User: The target is a bacterial PIG-L family deacetylase.

Target sequence: MRVGVLDQPRRRCMPQVRERAEVIISPGLLAIFAHPDDESFRCGGTLALAARHGVRVHLLTATRGEAGIPDDSPMYRPEELAQVRMQELRCACRALGIAQPRILDYRDGHLEQCDMEELTRTILDEIETVHPQVLMSFRADGLSGHPDHIAVGRCVAAAFERAEEVAALYTVVVPRSLAEQLELKSVQGVPDEWITLTVDVSAVWKTKMAAIRCYATQVSSSPMLRAPAERQRAFFGVEHFIRAACRHPEQDFLARMFV

Starting minibinder sequence: MDFEDIFDKFDDKEELIEFLLDLYAAIAEANLDAGDEDAEFFQKYQIFIARLLVKIEKNSDDVDEDIIEEFEDFLEEIKKRIER

Structure prediction before any mutation:
């Protein structure tokens, strides 16, 4: 699909014969998450579908995931694991067909103790580079669970408030009904009526699962990846979001892409 | 394909990196359809390619002979597993 690439309108260096050039930037999505694999597990199908529709999909990941030492390979040092997981993330983004990631070096497991204003400004700098209409991240409240996820969600919400050209902020969620159906012990989910966007990712299932499999150091530690195929399809095959904020609804391409 | 010829085709580090990222992603996709015994094998080679990428990106020199030899050995093992 060829979306929105036109010349920029220009006014008035010409005489009475008007000359107008429009610059149309392709739709842009900036995803911001805490750890390598968050993007693929939580929204990899939506990111891949957006990229296939011509959306410029970019990713900012706050940590290198160095605290995620796998049980079956305990001899990794954190710095060695950080280096390997950065390459796993690059491969996952390539598998999804999205831009290569920007990876920060905040300390895994300690994001709430970092300079939160610095991370917010880094997110703002990335917004100025990408010019996205849509941001995607975690919820800023306790329903995101992990302290690192909450910290990132708060910084993204703060950045959205300051970046007036960004049209919408979406947050990744799990519906409470799905958490109950699958008996997820560590996830309570959000009330189903809060969900504003549901994306069936069946058309990109192999793409999403290939991206998840790029995290070779993390596969054995993921209970869902060891679950029966039906359970995996129920959990990974549909992705759910809350549009946490919207400033320019007509520029929120994500609200219309999957209808 | 002769893997020594592959390394000879890459005049610069960036082209080799792009090839390795594509190879890694292809192995990850192949792992989706692999049986249990082959899945662990593919995961080990993904980790090896990730470590190779780290060495290549940190090294300002050309890829050295030891790296090439290690990669050739692993590609031969991948080839044997895929053709079973």
């Amino acid at each position: 699909m060829r979306v929105g690439v036109l010349d920029q309108p220009r006014r008035r260096c010409m005489p009475q014969v008007r000359e107008r050039a429009e610059v149309i930037i392709s739709p842009g999505l900036l995803a911001i998450f805490a750890h390598p694999d968050d993007e693929s597990f939580r929204c990899g199908g939506t990111l891949a579908l957006a990229a296939r529709h011509g959306v410029r999909v970019h990713l900012l990941t706050a940590t290198r995931g160095e605290a995620g030492i796998p049980d079956d390979s305990p001899m990794y040092r954190p710095e060695e694991l950080a280096q390997v997981r950065m390459q796993e993330l690059r491969c996952a983004c390539r598998a999804l067909g999205i831009a290569q990631p920007r990876i920060l070096d905040y300390r895994d497991g300690h994001l709430e103790q970092c300079d939160m204003e610095e991370l917010t400004r880094t997110i703002l700098d990335e917004i100025e580079t990408v010019h996205p209409q849509v941001l995607m991240s975690f919820r800023a409240d306790g329903l995101s669970g992990h302290p690192d996820h909450i910290a990132v969600g708060r910084c993204v919400a703060a950045a959205f408030e300051r970046a007036e050209e960004v049209a919408a902020l979406y947050t990744v969620v799990v519906p409470r009904s799905l958490a109950e159906q699958l008996e997820l012990k560590s996830v309570q989910g959000v009330p189903d009526e809060w969900i504003t966007l549901t994306v069936d990712v069946s058309a990109v299932w192999k793409t999403k699962m290939a991206a998840i499999r790029c995290y070779a150091t993390q596969v054995s530690s993921s209970p869902m990846l060891r679950a029966p195929a039906e359970r995996q399809r129920a959990f990974f095959g549909v992705e759910h979001f809350i549009r946490a904020a919207c400033r320019h609804p007509e520029q929120d391409f994500l609200a219309r892409m999957f209808v | 394909m002769d893997f020594e010829d592959i390394f000879d085709k890459f005049d610069d580090k960036e082209e080799l990196i792009e090839f390795l990222l594509d190879l890694y992603a292809a192995i990850a996709e192949a792992n989706l359809d692999a049986g249990d015994e082959d899945a662990e094998f593919f995961q080990k080679y993904q980790i090896f390619i990730a470590r190779l990428l780290v060495k290549i990106e940190k090294n300002s020199d050309d890829v050295d002979e030891d790296i090439i030899e290690e990669f050739e050995d692993f590609l031969e093992e991948i080839k044997k597993r895929i053709e079973r």

Expert: All structures and outcomes here are computed predictions rather than experimental measurements.

User: What happens with the binder mutations Val54 to Thr and Glu57 to Asp?

Expert: Predicted binding is improved, and this design becomes the template. On binder helix 3, Thr54 keeps valine's contact with target Gln83 but leaves Gln87. The shorter Asp57 preserves the hydrogen bond to target Gln87 and the salt bridge to Arg90. Meanwhile, binder Tyr24 trades target Cys214 for Gln87. Compact polar side chains may suit this polar patch, but neither mutation can be credited alone.

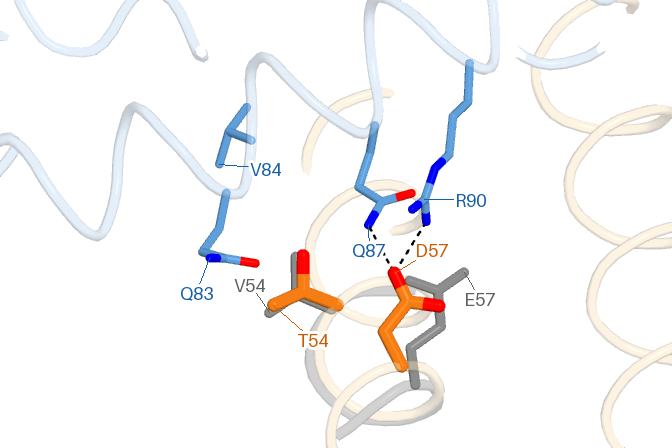
Val54 to Thr and Glu57 to Asp, with old side chains gray, new ones orange, and target Gln83, Val84, Gln87 and Arg90 blue. Each close-up shows one of several predicted models, with close polar atoms joined by dashes; the text follows the consensus of the predictions, so the two can differ.

User: What about Ala25 to Glu with Asp57 to Ser?

Expert: Predicted binding is greatly reduced. Glu25, on helix 2, keeps alanine's contacts with target Arg94 and Ala95 and adds a salt bridge to Arg94. Ser57, however, only grazes target Gln87 and Arg90. Losing aspartate's hydrogen bond and salt bridge may outweigh the new charge pair.

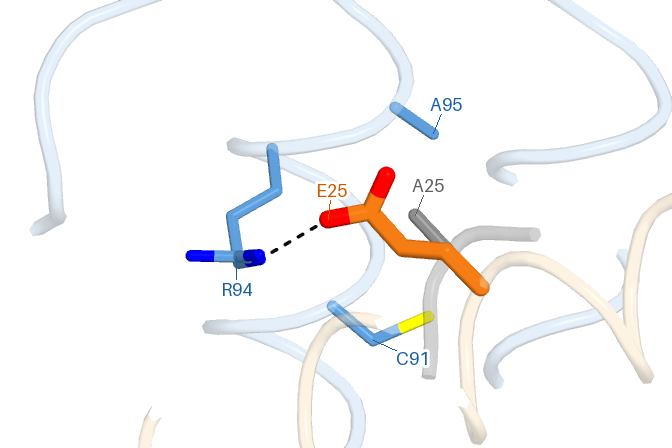
Ala25 to Glu beside target Cys91, Arg94 and Ala95.

User: And Glu18 to Gln with Leu21 to Glu?

Expert: This pair reduces predicted binding. On helix 2, neutral Gln18 loses the salt bridge and backbone hydrogen bond to target Arg94. Leu21 rests against target Arg90, Arg94 and Gln100, whereas Glu21 makes only faint contact. Arginine has a hydrocarbon stem as well as a charged tip, and leucine may fit those stems better than an acid does.

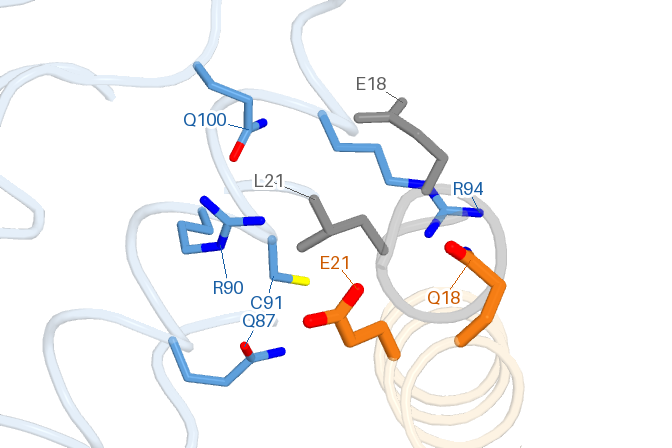
Glu18 to Gln and Leu21 to Glu near target Arg90, Arg94 and Gln100.

User: How do Tyr24 to Trp and Ile47 to Phe fare?

Expert: Predicted binding is about the same, so the template stays. Trp24, on helix 2, keeps target Gln87 and Cys91 and adds Glu88. Phe47, on helix 3, reaches target Thr217 as well as Ala216. The larger rings seem to fit, although binder Glu18 loses its bonds to target Arg94, which may offset any gain.

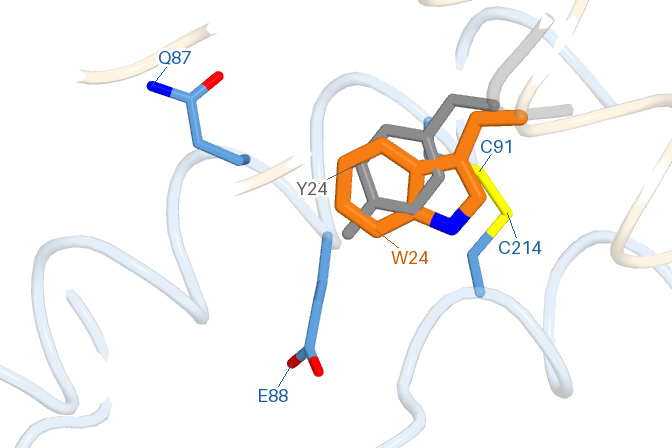
Tyr24 to Trp among target Gln87, Glu88, Cys91 and Cys214.

User: What do Phe71 to Thr and Glu72 to Arg do?

Expert: They improve predicted binding, and both join the template. These helix 4 positions have no lasting contact with the target before or after, so the contacts do not explain the gain. An effect on the binder's own fold or overall charge is possible.

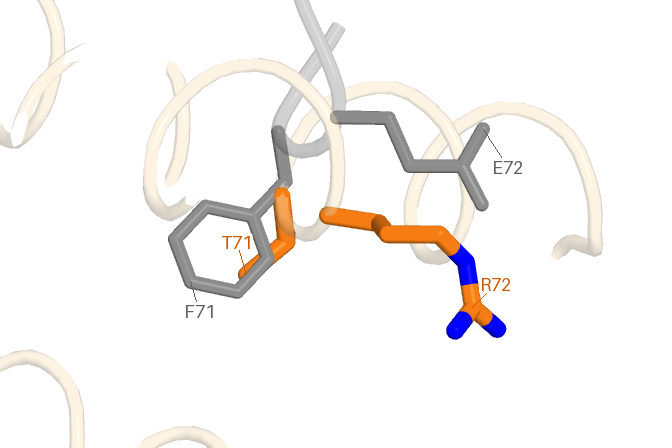
Phe71 to Thr and Glu72 to Arg, with no target residue near enough to draw.

User: What about Leu21 to Trp and Leu32 to Val?

Expert: Predicted binding is sharply reduced. Trp21 still lies against target Arg90 and Arg94. Farther along helix 2, Leu32 spans target Lys206, Met209, Ala210 and Arg213, while the shorter valine retains only Met209 and Ala210. Binder Tyr24 also swaps target Gln87 and Glu88 for Cys214. Lost reach at position 32 is a plausible cause, though tryptophan's bulk could contribute.

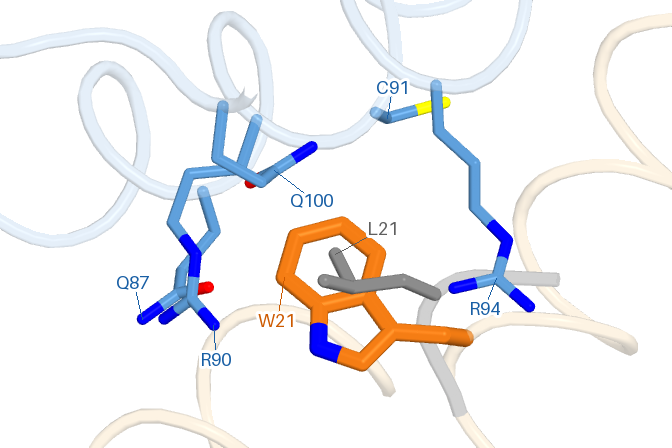
Leu21 to Trp next to target Arg90, Cys91 and Arg94.

User: And Arg51 to Lys with Leu53 to Gly?

Expert: The result is a large reduction in predicted binding. Lys51 keeps the positive charge but loses arginine's salt bridge to target Glu80. Gly53 has no side chain to replace leucine against target Gln87, and glycine's flexibility may also loosen helix 3. Either mutation could be responsible.

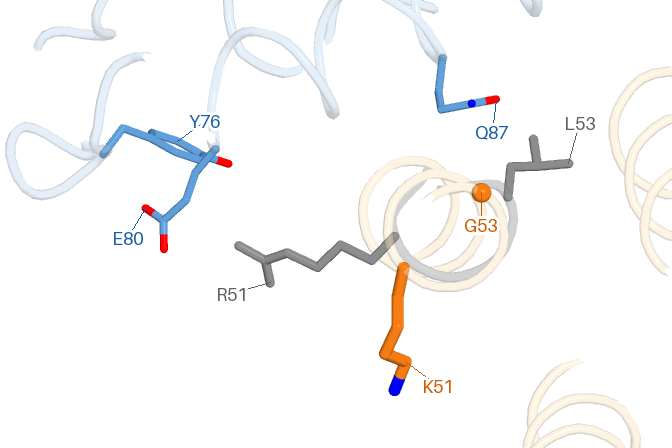
Arg51 to Lys and Leu53 to Gly with target Tyr76, Glu80 and Gln87.

User: How does Glu18 to Gln do alongside Tyr24 to Phe?

Expert: Predicted binding is essentially unchanged, and neither mutation is kept. Gln18 holds target Arg94 by a hydrogen bond in place of the salt bridge. Phe24 meets target Gln87, Glu88 and Cys91 as tyrosine does, suggesting the hydroxyl is dispensable. Since Gln18 is tolerated here, Leu21 to Glu is the likelier cause of the reduction in the earlier pairing.

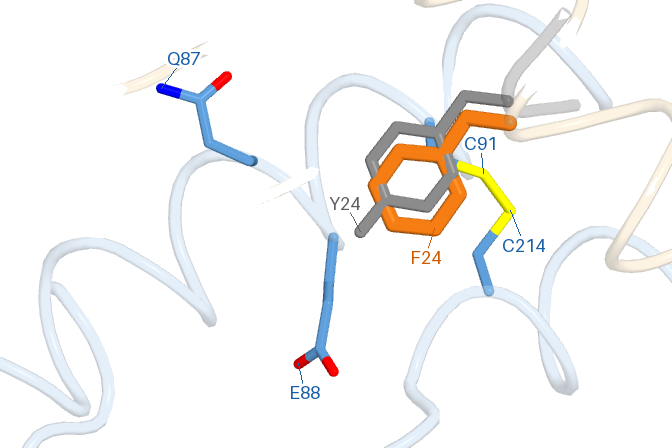
Tyr24 to Phe beside target Gln87, Glu88, Cys91 and Cys214.

User: What follows from Leu32 to Ile and Thr54 to Gln?

Expert: Together they greatly reduce predicted binding. Isoleucine matches leucine in size but branches nearer the backbone and, like valine, loses target Arg213. The longer Gln54 contacts target Glu80 instead of Gln83. Leucine's shape may matter at position 32, although neither replacement appears on its own.

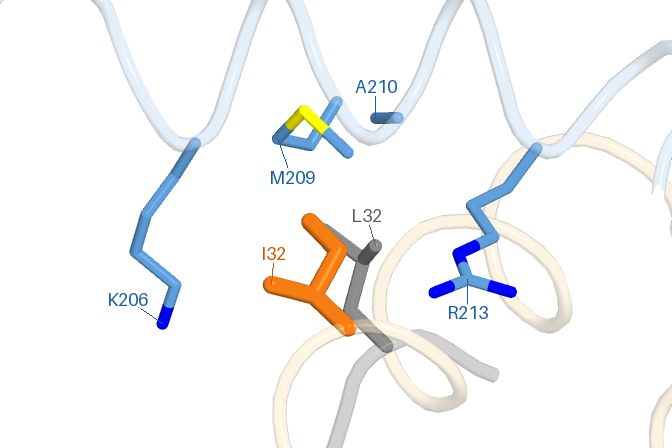
Leu32 to Ile facing target Lys206, Met209, Ala210 and Arg213.

User: What about Ile17 to Gln with Asp22 to Gln?

Expert: Predicted binding is strongly reduced. On helix 2, Ile17 only brushes target Arg90, and Gln17 makes no persistent contact. Gln22 still touches target Arg94 but cannot form aspartate's salt bridge. The missing charge is a likely cause, though replacing a hydrophobic residue at position 17 might also disturb the binder's core.

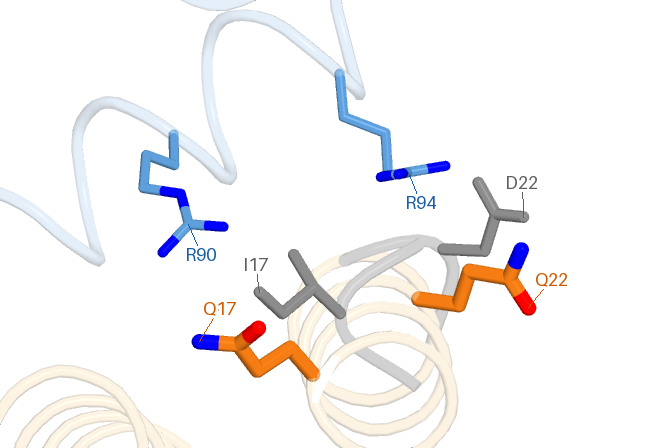
Ile17 to Gln and Asp22 to Gln near target Arg90 and Arg94.

User: And Asp22 to Ala with Ile47 to Lys?

Expert: This design has much reduced predicted binding. Ala22 gives up the salt bridge and scarcely reaches target Arg94. Lys47 keeps target Ala216 and adds Thr217, but brings a charge to a hydrophobic position without gaining a salt bridge. Both changes may be costly.

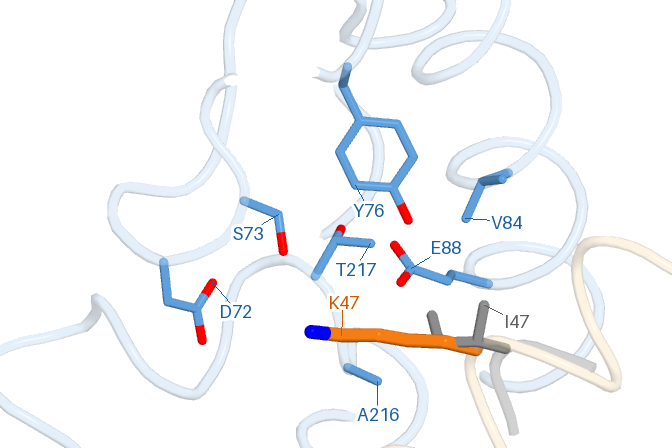
Ile47 to Lys among target Tyr76, Val84, Glu88, Ala216 and Thr217.

User: How do Ala28 to Val and Leu53 to Phe fare?

Expert: Predicted binding is reduced. Val28, on helix 2, adds target Ala210 to alanine's contacts with Arg213 and Cys214, and Phe53 stays against target Gln87. Binder Tyr24, however, loses target Gln87 and Glu88 and hydrogen bonds to the Cys214 backbone. The added bulk may alter how the helices sit.

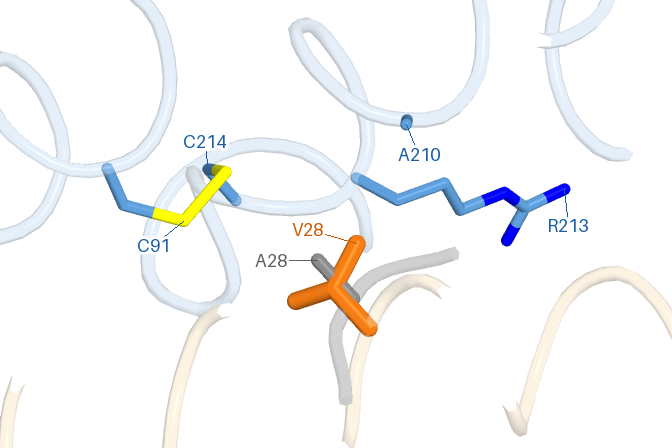
Ala28 to Val beside target Cys91, Ala210, Arg213 and Cys214.

User: What happens with Asp22 to Ala and Ile47 to Val?

Expert: Predicted binding is greatly reduced, and the binder shifts on the target. Ala22 loses target Arg94, while the smaller Val47 leaves target Ala216 and just skims Tyr76. Every design lacking Asp22 suffers a large predicted loss, which points to its salt bridge, although each carries a second mutation.

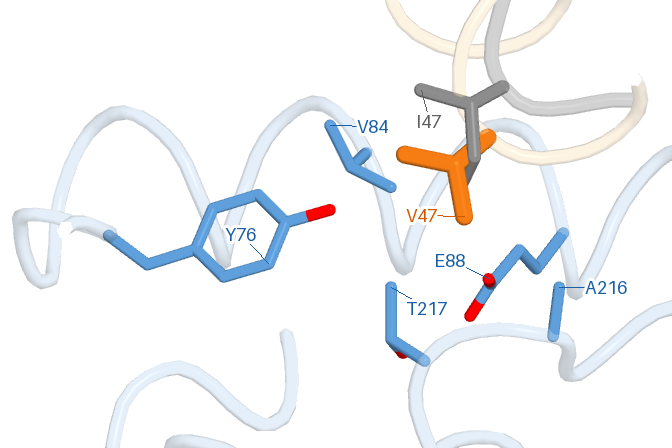
Ile47 to Val near target Tyr76, Ala216 and Thr217.

User: What about Ala50 to Met and Leu53 to Tyr?

Expert: These mutations reduce predicted binding. On helix 3, Met50 touches target Val84 and Gln87 as alanine does. Tyr53 keeps target Gln87, adds a hydrogen bond to it and reaches Gln83. Yet binder Glu18 loses its bonds to target Arg94, and binder Leu21 loses target Arg90. Larger side chains on one helix may compromise the fit of its neighbour.

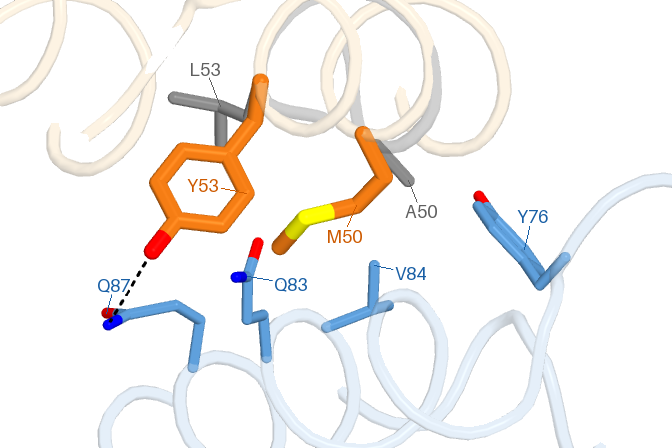
Ala50 to Met and Leu53 to Tyr near target Gln83, Val84 and Gln87, with the old binder overlaid on the new pose.

User: Which design is best overall?

Expert: The best predicted binder carries Val54 to Thr, Glu57 to Asp, Phe71 to Thr and Glu72 to Arg. Its predicted binding is improved over the start, and its interface is modelled with confidence.

Final sequence: MDFEDIFDKFDDKEELIEFLLDLYAAIAEANLDAGDEDAEFFQKYQIFIARLLTKIDKNSDDVDEDIIEETRDFLEEIKKRIER

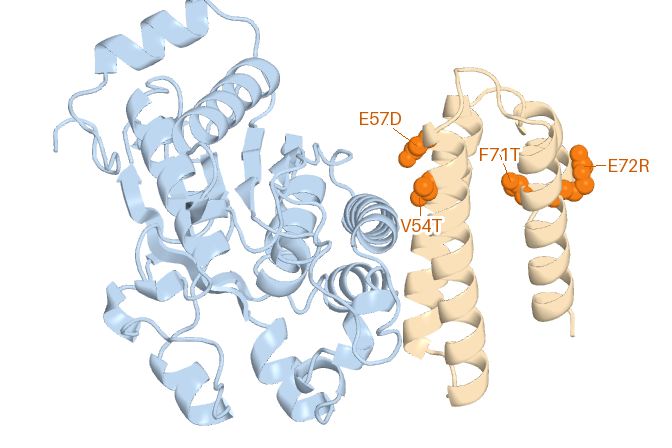
The final complex, with the target pale blue, the binder pale orange and the side chains that differ from the start as orange spheres.

User: What does this target want from a binder?

Expert: The predictions favor an interface on binder helices 2 and 3 that combines charge pairs with closely fitted hydrophobic side chains. Because the mutations come in pairs, each position's role is an inference.

The best supported charge pair is binder Asp22 with target Arg94. Binder Asp57 with target Arg90 and binder Arg51 with target Glu80 also appear valuable, while position 18 can tolerate glutamine.

For packing, the predictions favor binder Leu21 against target Arg90 and Arg94, Leu32 reaching target Arg213, Leu53 against target Gln87 and a compact Thr54 beside target Gln83. Binder position 24 accepts tyrosine, phenylalanine or tryptophan near target Gln87 and Cys91, and position 47 accepts isoleucine or phenylalanine at target Ala216. Away from the interface, binder Thr71 and Arg72 are favored as a pair.

The predictions argue against removing the acids at binder positions 22 and 57, replacing Arg51, placing charges at 21 or 47, using valine or isoleucine at 32, putting glycine at 53, or enlarging Ala28 or Ala50 alongside an aromatic at 53. A new contact is not enough by itself: the hydrogen bond from binder Tyr24 to the backbone of target Cys214 recurs in designs with reduced predicted binding.